The target is a bacterial histidine kinase: MDDELIKIQQRVKKYHEILENTIQYRKDWDEGLKKMIMETLENVSKHTGLKAEVEVQDQVENMEIIVYNLGRSTSGISEKLDEKLKRPMIKSNGALIYQQLFNGKVLVLVSLPHIEGYGEPRPPKTVEILRPDELKKPFIYRHLEIFLKDVTDWEDYDDDAPQERSSFNPIGFNTQIVQED

The starting design is a 93-residue minibinder: NDKKERFLYILLYALFVDAFGLDEEIAHVGATGLMKIAKKAKSIDDFLREAEEFLKEHSGIFSEEEAEKIMRRLRNLAKNPSFVKLFESYRKN

Co-folded model of the target and the binder:
């Protein structure tokens, strides 16, 4: 068999592997993984008292999303509307996200807290991309540890150098103050 | 509502992550740009046209190959009635 044809044959084998893996990964998600992720997250909230909601987008088949959302709260910062009127600014408290990718693998993201209307939100942090067969309960605990450390660090401005005392450094501490329209 | 905006953003962000392993900052720029287009779009077809132009205008960030892959996947999503429903829900809010 000619060397170029051997290379093509190896690429065809890989192509078939990818197609077969995608089918299996989607099946793994549907038959157990989605439920296991949701139940693990809900159980963590129950046993730790962490106020979080599990939100699901399951309408777009094979591109489903699980969001572990810490919700919204007042930031402790107010926007002055006039001499006697202030409006509290709202903070989103962060989220851990599991997104089913086109190839059936799972993208794990951390969305950091953000004060709405105060600077630009940071991009989500990519934790990792996993095959469904890798994503077991211990991985979810590790994702939660990463997520909770990241949101804790965001709230603990001493870890965020440079200095908070800049006139436009907001509480929460890696956010640029300048917002562009 | 906030849930639909989040879900749409994550779906769009995932398209950029899938395309040639785009950097988190680049994927965010792409997804944020498409969210702004989606909010102002008159229809799903208008959104697709404006999305393609946006990627071409940012050719210093998105290669022609990356833009073509993103647009192919976005057009495939646009054929999914559930995605169109999510898009229309976001656009009309």
């Amino acid at each position: 068999m000619d060397d170029e044809l051997i290379k093509i044959q190896q690429r065809v084998k890989k192509y078939h592997e990818i197609l077969e893996n995608t089918i299996q990964y989607r099946k793994d998600w549907d038959e157990g993984l989605k439920k296991m992720i949701m139940e693990t997250l809900e159980n963590v909230s129950k046993h730790t008292g962490l106020k979080a909601e599990v939100e699901v987008q399951d309408q777009v088949e094979n591109m489903e999303i699980i969001v572990y959302n810490l919700g919204r709260s007042t930031s402790g910062i107010s926007e002055k509307l006039d001499e006697k009127l202030k409006r509290p600014m709202i903070k989103s408290n962060g989220a851990l996200i599991y997104q089913q990718l086109f190839n059936g693998k799972v993208l794990v993201l951390v969305s950091l807290p953000h004060i709405e209307g105060y600077g630009e939100p940071r991009p989500p942090k990519t934790v990792e991309i996993l095959r469904p067969d890798e994503l077991k309960k211990p991985f979810i605990y590790r994702h939660l540890e990463i997520f909770l450390k990241d949101v804790t660090d965001w709230e603990d401005y001493d870890d965020d150098a440079p200095q908070e005392r800049s006139s436009f450094n907001p509480i929460g501490f890696n956010t640029q103050i300048v917002q562009e329209d | 509502n906030d849930k639909k905006e989040r879900f749409l953003y994550i779906l769009l962000y995932a398209l950029f992550v899938d395309a040639f392993g785009l950097d988190e900052e680049i994927a965010h720029v792409g997804a944020t740009g498409l969210m702004k287009i989606a909010k102002k779009a008159k229809s799903i077809d208008d959104f697709l046209r404006e999305a393609e132009e946006f990627l071409k205008e940012h050719s210093g960030i998105f290669s022609e190959e990356e833009a073509e892959k993103i647009m192919r996947r976005l057009r495939n999503l646009a054929k999914n009635p559930s995605f169109v429903k999510l898009f229309e829900s976001y656009r009309k809010n």

The site spans target strands bearing hydrophobic I65, V67, I97, L101, L107 and L109 alongside polar E55, Q57 and Q99, with loops contributing V60, F102, P123 and P124. The binder's first helix lies on these strands, assisted by its second, fourth and fifth helices. All structures and outcomes here are predictions, with no binding measurements behind them.

Each design is built from and compared with the best so far, called the parent. Residues belong to the binder unless identified as the target's.

What happens with Y9->R, D18->L, R73->K and F83->N?

The design scores far below the start. It replaces Y9, which rested on target P124, and R73, which met target F102. No reliable arrangement of the complex emerges, so the cause stays open.

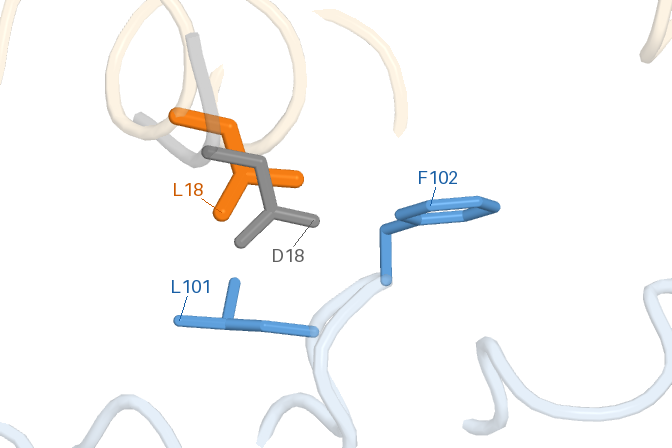
D18->L beside target L101 and F102, with the old side chain gray, the new one orange and target residues blue. Each close-up shows one of several predicted models, with close polar atoms joined by dashes; a bond that most other predictions lack is treated as absent in the text.

How do F7->Y, D18->L, R73->F and S82->G fare?

Predicted affinity rises sharply, and this becomes the parent. In helix 1, Y7 hydrogen-bonds to the target backbone at V60 and M63, while L18 settles against target L101, plausibly a better partner for leucine than for charged aspartate. Position 73 leaves target F102, and position 82 loses its hydrogen bond to target Q59. No substitution can be credited alone.

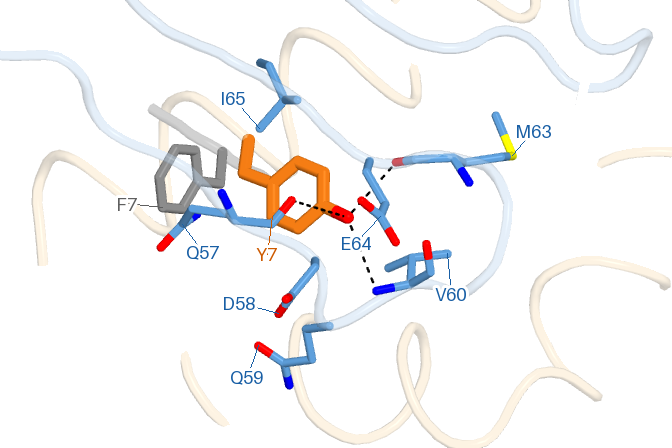
F7->Y among target Q57, V60, M63 and I65.

What about K3->T, L18->I and N80->Y?

This design is predicted to bind worse. T3 loses the packing on target E55 and a backbone hydrogen bond to target Q57, which may explain the drop. I18 still meets target L101, while Y80 only grazes the surface.

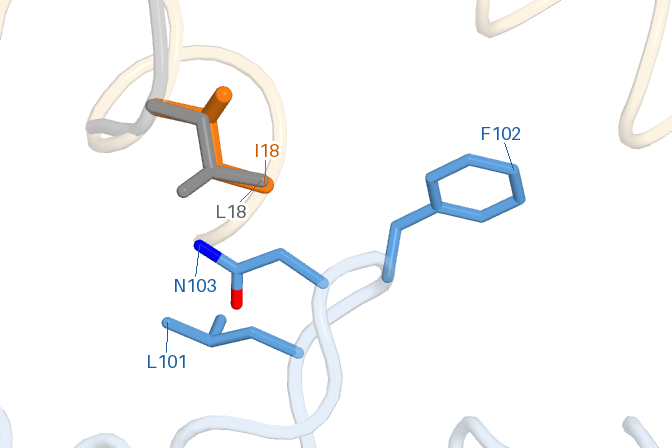
L18->I near target L101, F102 and N103.

What follows from L18->Y, E25->F, L77->V and F83->L?

Predicted affinity falls steeply. The larger Y18 reaches target L107, T126 and I129, but positions 25 and 77 release target P123 and M63, and Y7 loses target V60. The added contacts apparently cannot repay those losses.

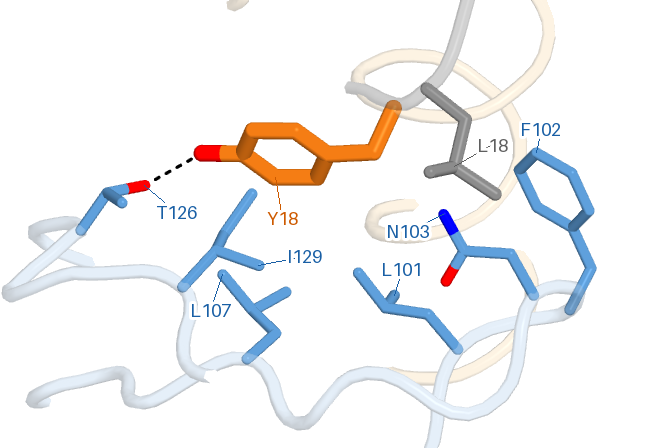
L18->Y with target L101, L107, T126 and I129.

Where do R6->E, Y7->F, G82->N and K85->S lead?

They are predicted to destabilize the complex. E6 puts negative charge near target E55, and F7 lacks the hydroxyl for bonding to the target backbone. Either could outweigh N82's new hydrogen bond to target Q59.

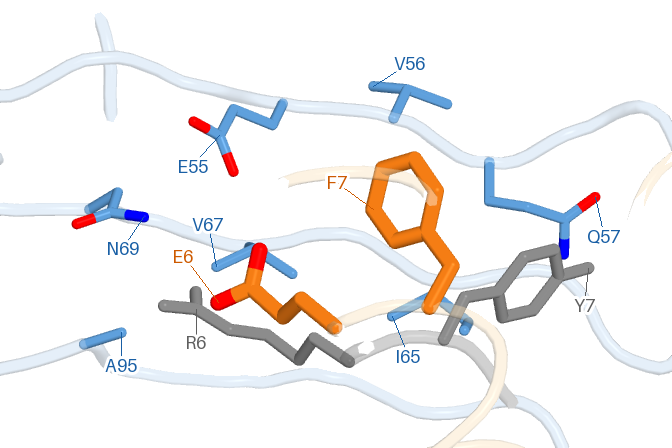
Y7->F and R6->E near target E55, Q57, I65 and V67.

What do L11->R, L22->D and D46->E do?

Predicted binding is about unchanged. R11 hydrogen-bonds to target Q57 and M63, perhaps offsetting contacts lost by K3 and R6. D22 merely brushes target T126, and E46 makes no lasting contact.

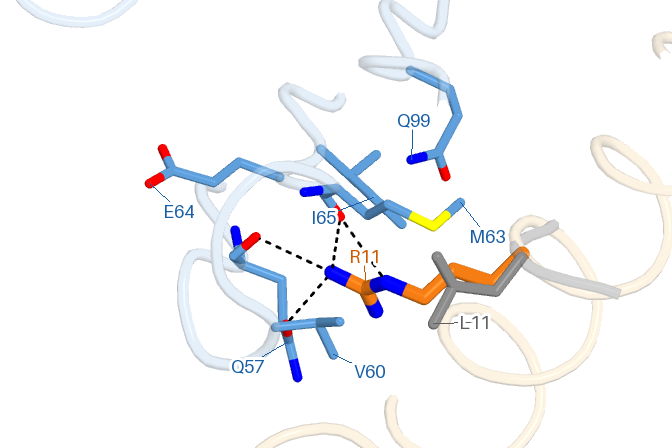
L11->R among target Q57, V60, M63 and I65.

How does the complex respond to R6->T, Y7->M and E25->I?

The design scores below the parent. M7 spreads over the target strands but cannot make tyrosine's hydrogen bonds. The short T6 leaves target V67, and I25 loses target P123, so several losses may contribute.

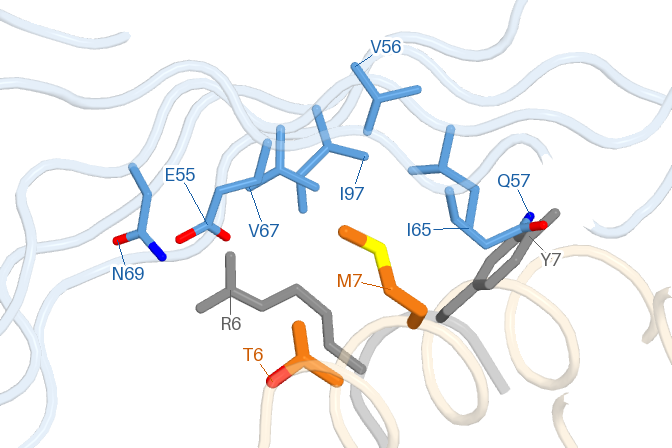
Y7->M and R6->T beside target E55, Q57, I65 and V67.

And L11->I, Y13->M, L22->Y and E24->S?

The result is roughly level with the parent. M13 and S24 give up hydrogen bonds to the target backbone at P124 and T126. New packing may compensate, with I11 against target V60 and Y22 against target T126 and I129.

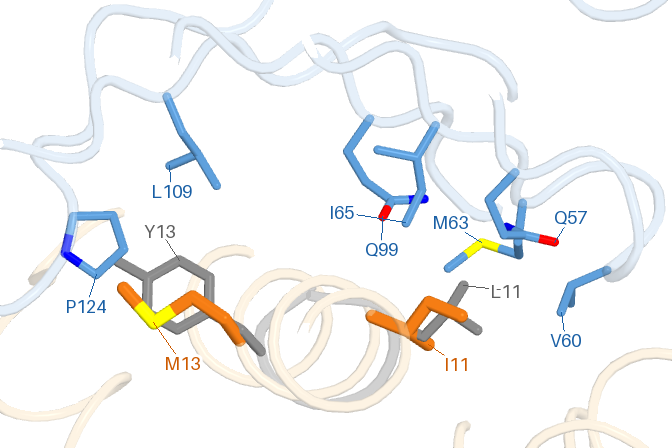
L11->I and Y13->M with target V60, M63, L109 and P124.

What is the effect of R6->P, Y9->L, Y13->N and E25->Q?

Predicted affinity drops a long way. The binder shifts, and all four positions lose their packing, including both tyrosines' hold on target P124. Proline may also distort helix 1.

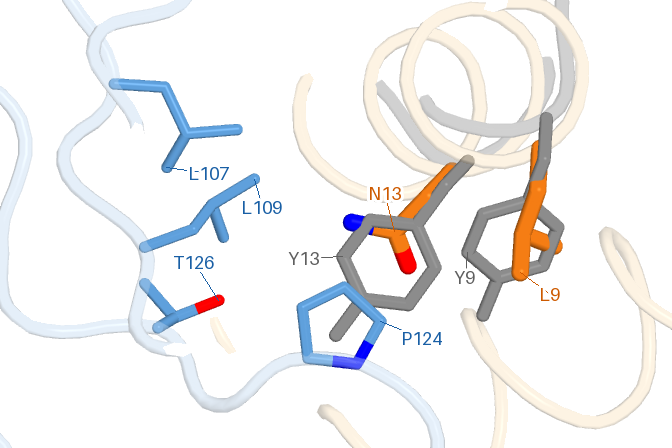
Y13->N and Y9->L near target L107, L109 and P124.

What comes of L22->Y, N80->G and L86->R?

Binding is predicted to be much worse, with no dependable placement of the binder. The replaced residues made little contact, so their contacts offer no explanation. Y22 was tolerated earlier, which casts some suspicion on G80 or R86.

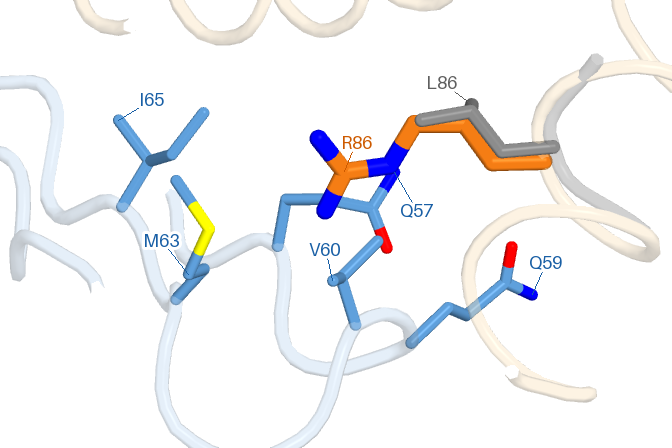
L86->R near target Q57, Q59 and V60.

How do R6->F, L11->I and K85->S compare?

This design is predicted to bind better and becomes the parent. The F6 ring covers target V67 and I97, a hydrophobic pair likely to suit it. I11 moves from target M63 to V60, and S85 in helix 5 hydrogen-bonds to target Q59. I11 and S85 each appeared before without a gain, which hints at F6 but does not isolate it.

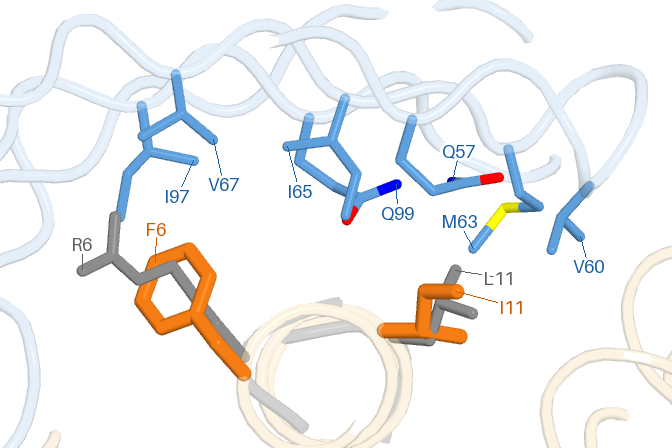
L11->I and R6->F with target V60, M63, V67 and I97.

What about E24->T, H28->D, N80->R and G82->H?

The design scores far below its parent. In helix 2, T24 loses the hydrogen bond to the target T126 backbone and the packing on target P123 and K125. H82 takes over target Q59 from S85. S24 was tolerated earlier, so these contacts only partly explain the drop.

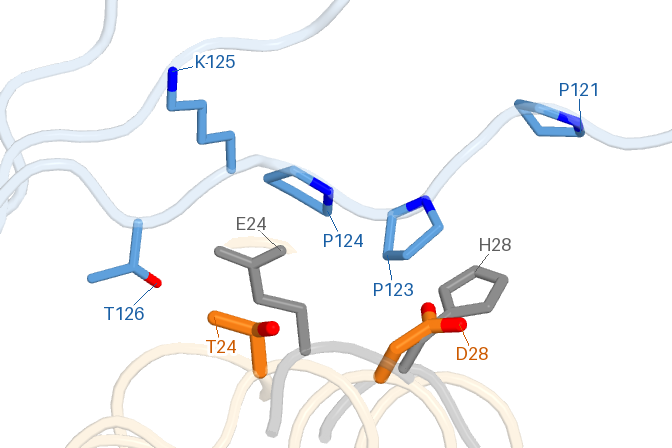
E24->T and H28->D beside target P123, K125 and T126.

What happens with A14->M, L15->W and E24->L?

Predicted affinity falls sharply, and the binder's position becomes uncertain. A14 and L15 sat against target Q99 and F102, where bulkier replacements may not fit. Leucine also lacks E24's hydrogen-bonding side chain.

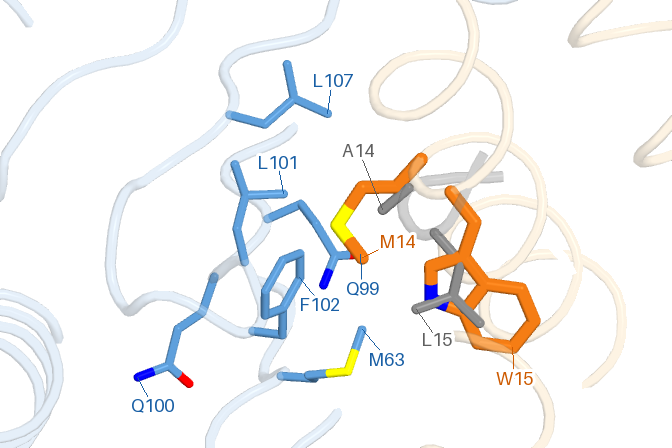
A14->M and L15->W near target Q99, L101 and F102.

Where do Y9->S, A14->R and L77->M lead?

This design is predicted to bind much worse, and no trustworthy complex results. Serine removes the ring that met target P124, and arginine may crowd target Q99, though neither cause is established.

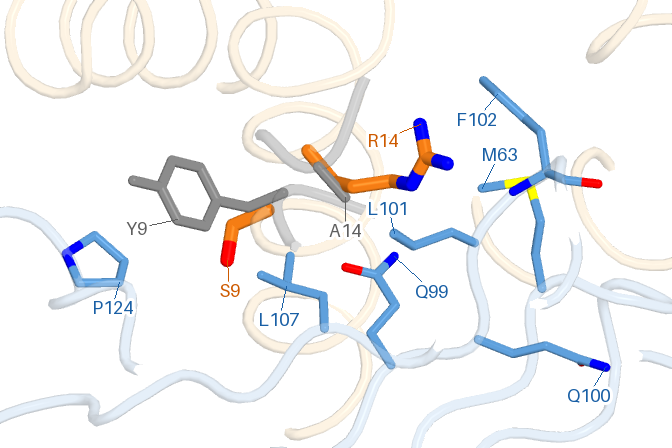
A14->R and Y9->S with target Q99, L101 and P124.

How do I10->L, Y13->W and F73->L fare?

They are predicted to destabilize the complex. L10 and W13 both lose target L109, W13 drops the hydrogen bond to target P124, and L73 leaves target F102. Shape seems to matter here as well as hydrophobicity.

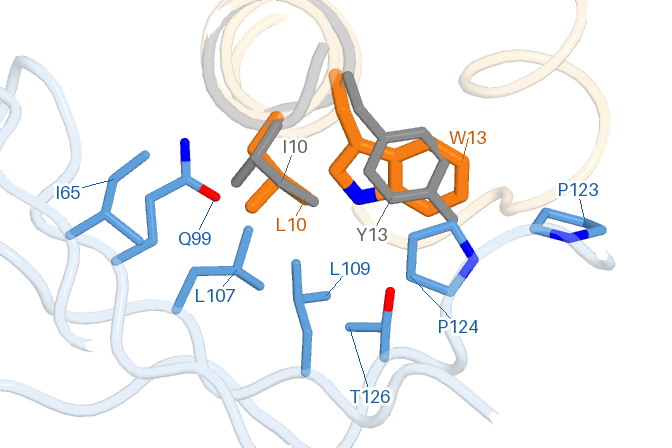
I10->L and Y13->W among target I65, Q99, L109 and P124.

What do V17->L, L18->V and L77->F do?

Predicted affinity holds about steady. L17 and V18 keep target L107 and L101, while F77 trades target F102 for M63. These positions appear to tolerate some hydrophobic variety.

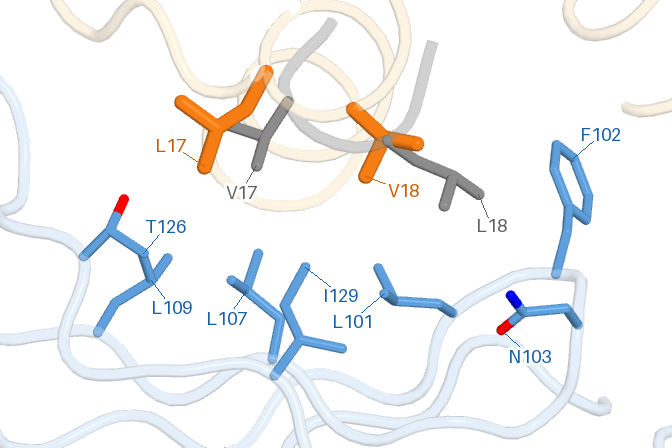
V17->L and L18->V beside target L101 and L107.

What follows from F6->R, I11->R and F73->R?

The design falls far below the parent. R6 forms a salt bridge with target E55, and R11 gains hydrogen bonds, but position 6 leaves target V67 and I97, and I10, A14 and V17 lose packing too. Each arginine was accommodated earlier, so the lost packing or their combined charge may be responsible.

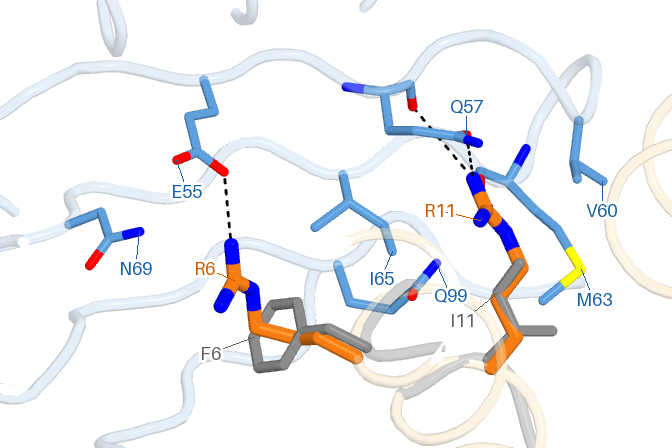
I11->R and F6->R near target E55, Q57, V60 and M63.

And I10->L, L77->I and N80->E?

Binding is predicted to be worse. L10 again loses target L109, and I77 moves from target F102 to V60. The loop residue E80 exchanges a hydrogen bond to the target E61 backbone for probable repulsion from that glutamate.

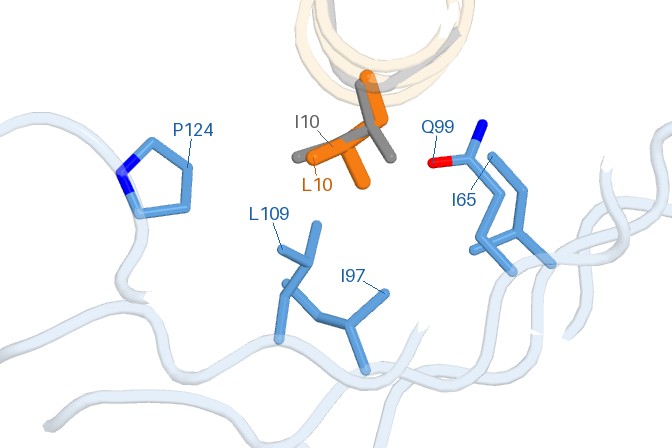
I10->L among target I65, I97, Q99 and L109.

The best design overall, predicted to bind far better than the start, carries R6->F, F7->Y, L11->I, D18->L, R73->F, S82->G and K85->S: NDKKEFYLYIILYALFVLAFGLDEEIAHVGATGLMKIAKKAKSIDDFLREAEEFLKEHSGIFSEEEAEKIMRFLRNLAKNPGFVSLFESYRKN

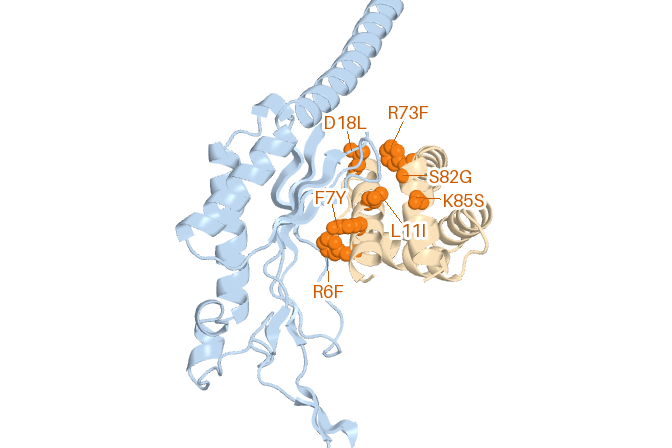
The whole final complex, with the target pale blue, the binder pale orange and side chains that differ from the start as orange spheres.

What does this target want from a binder?

The predictions favor a largely hydrophobic face on helix 1: F6 over target V67 and I97, Y7 by target Q57 and I65, I10 reaching target L109, and a small A14 at target Q99. Medium aliphatic residues at 17 and 18 suit target L107 and L101, as tyrosines at 9 and 13 suit target P124. Around this core, E24 and S85 hydrogen-bond to target T126 and Q59, E25 pairs with target R122, and L15, F73 and L77 surround target F102.

The predictions disfavor bulk at 14, leucine at 10, loss of the ring at 9, proline in helix 1 and acidic residues near target E55 or E61. Because substitutions always came in groups, each preference remains an inference.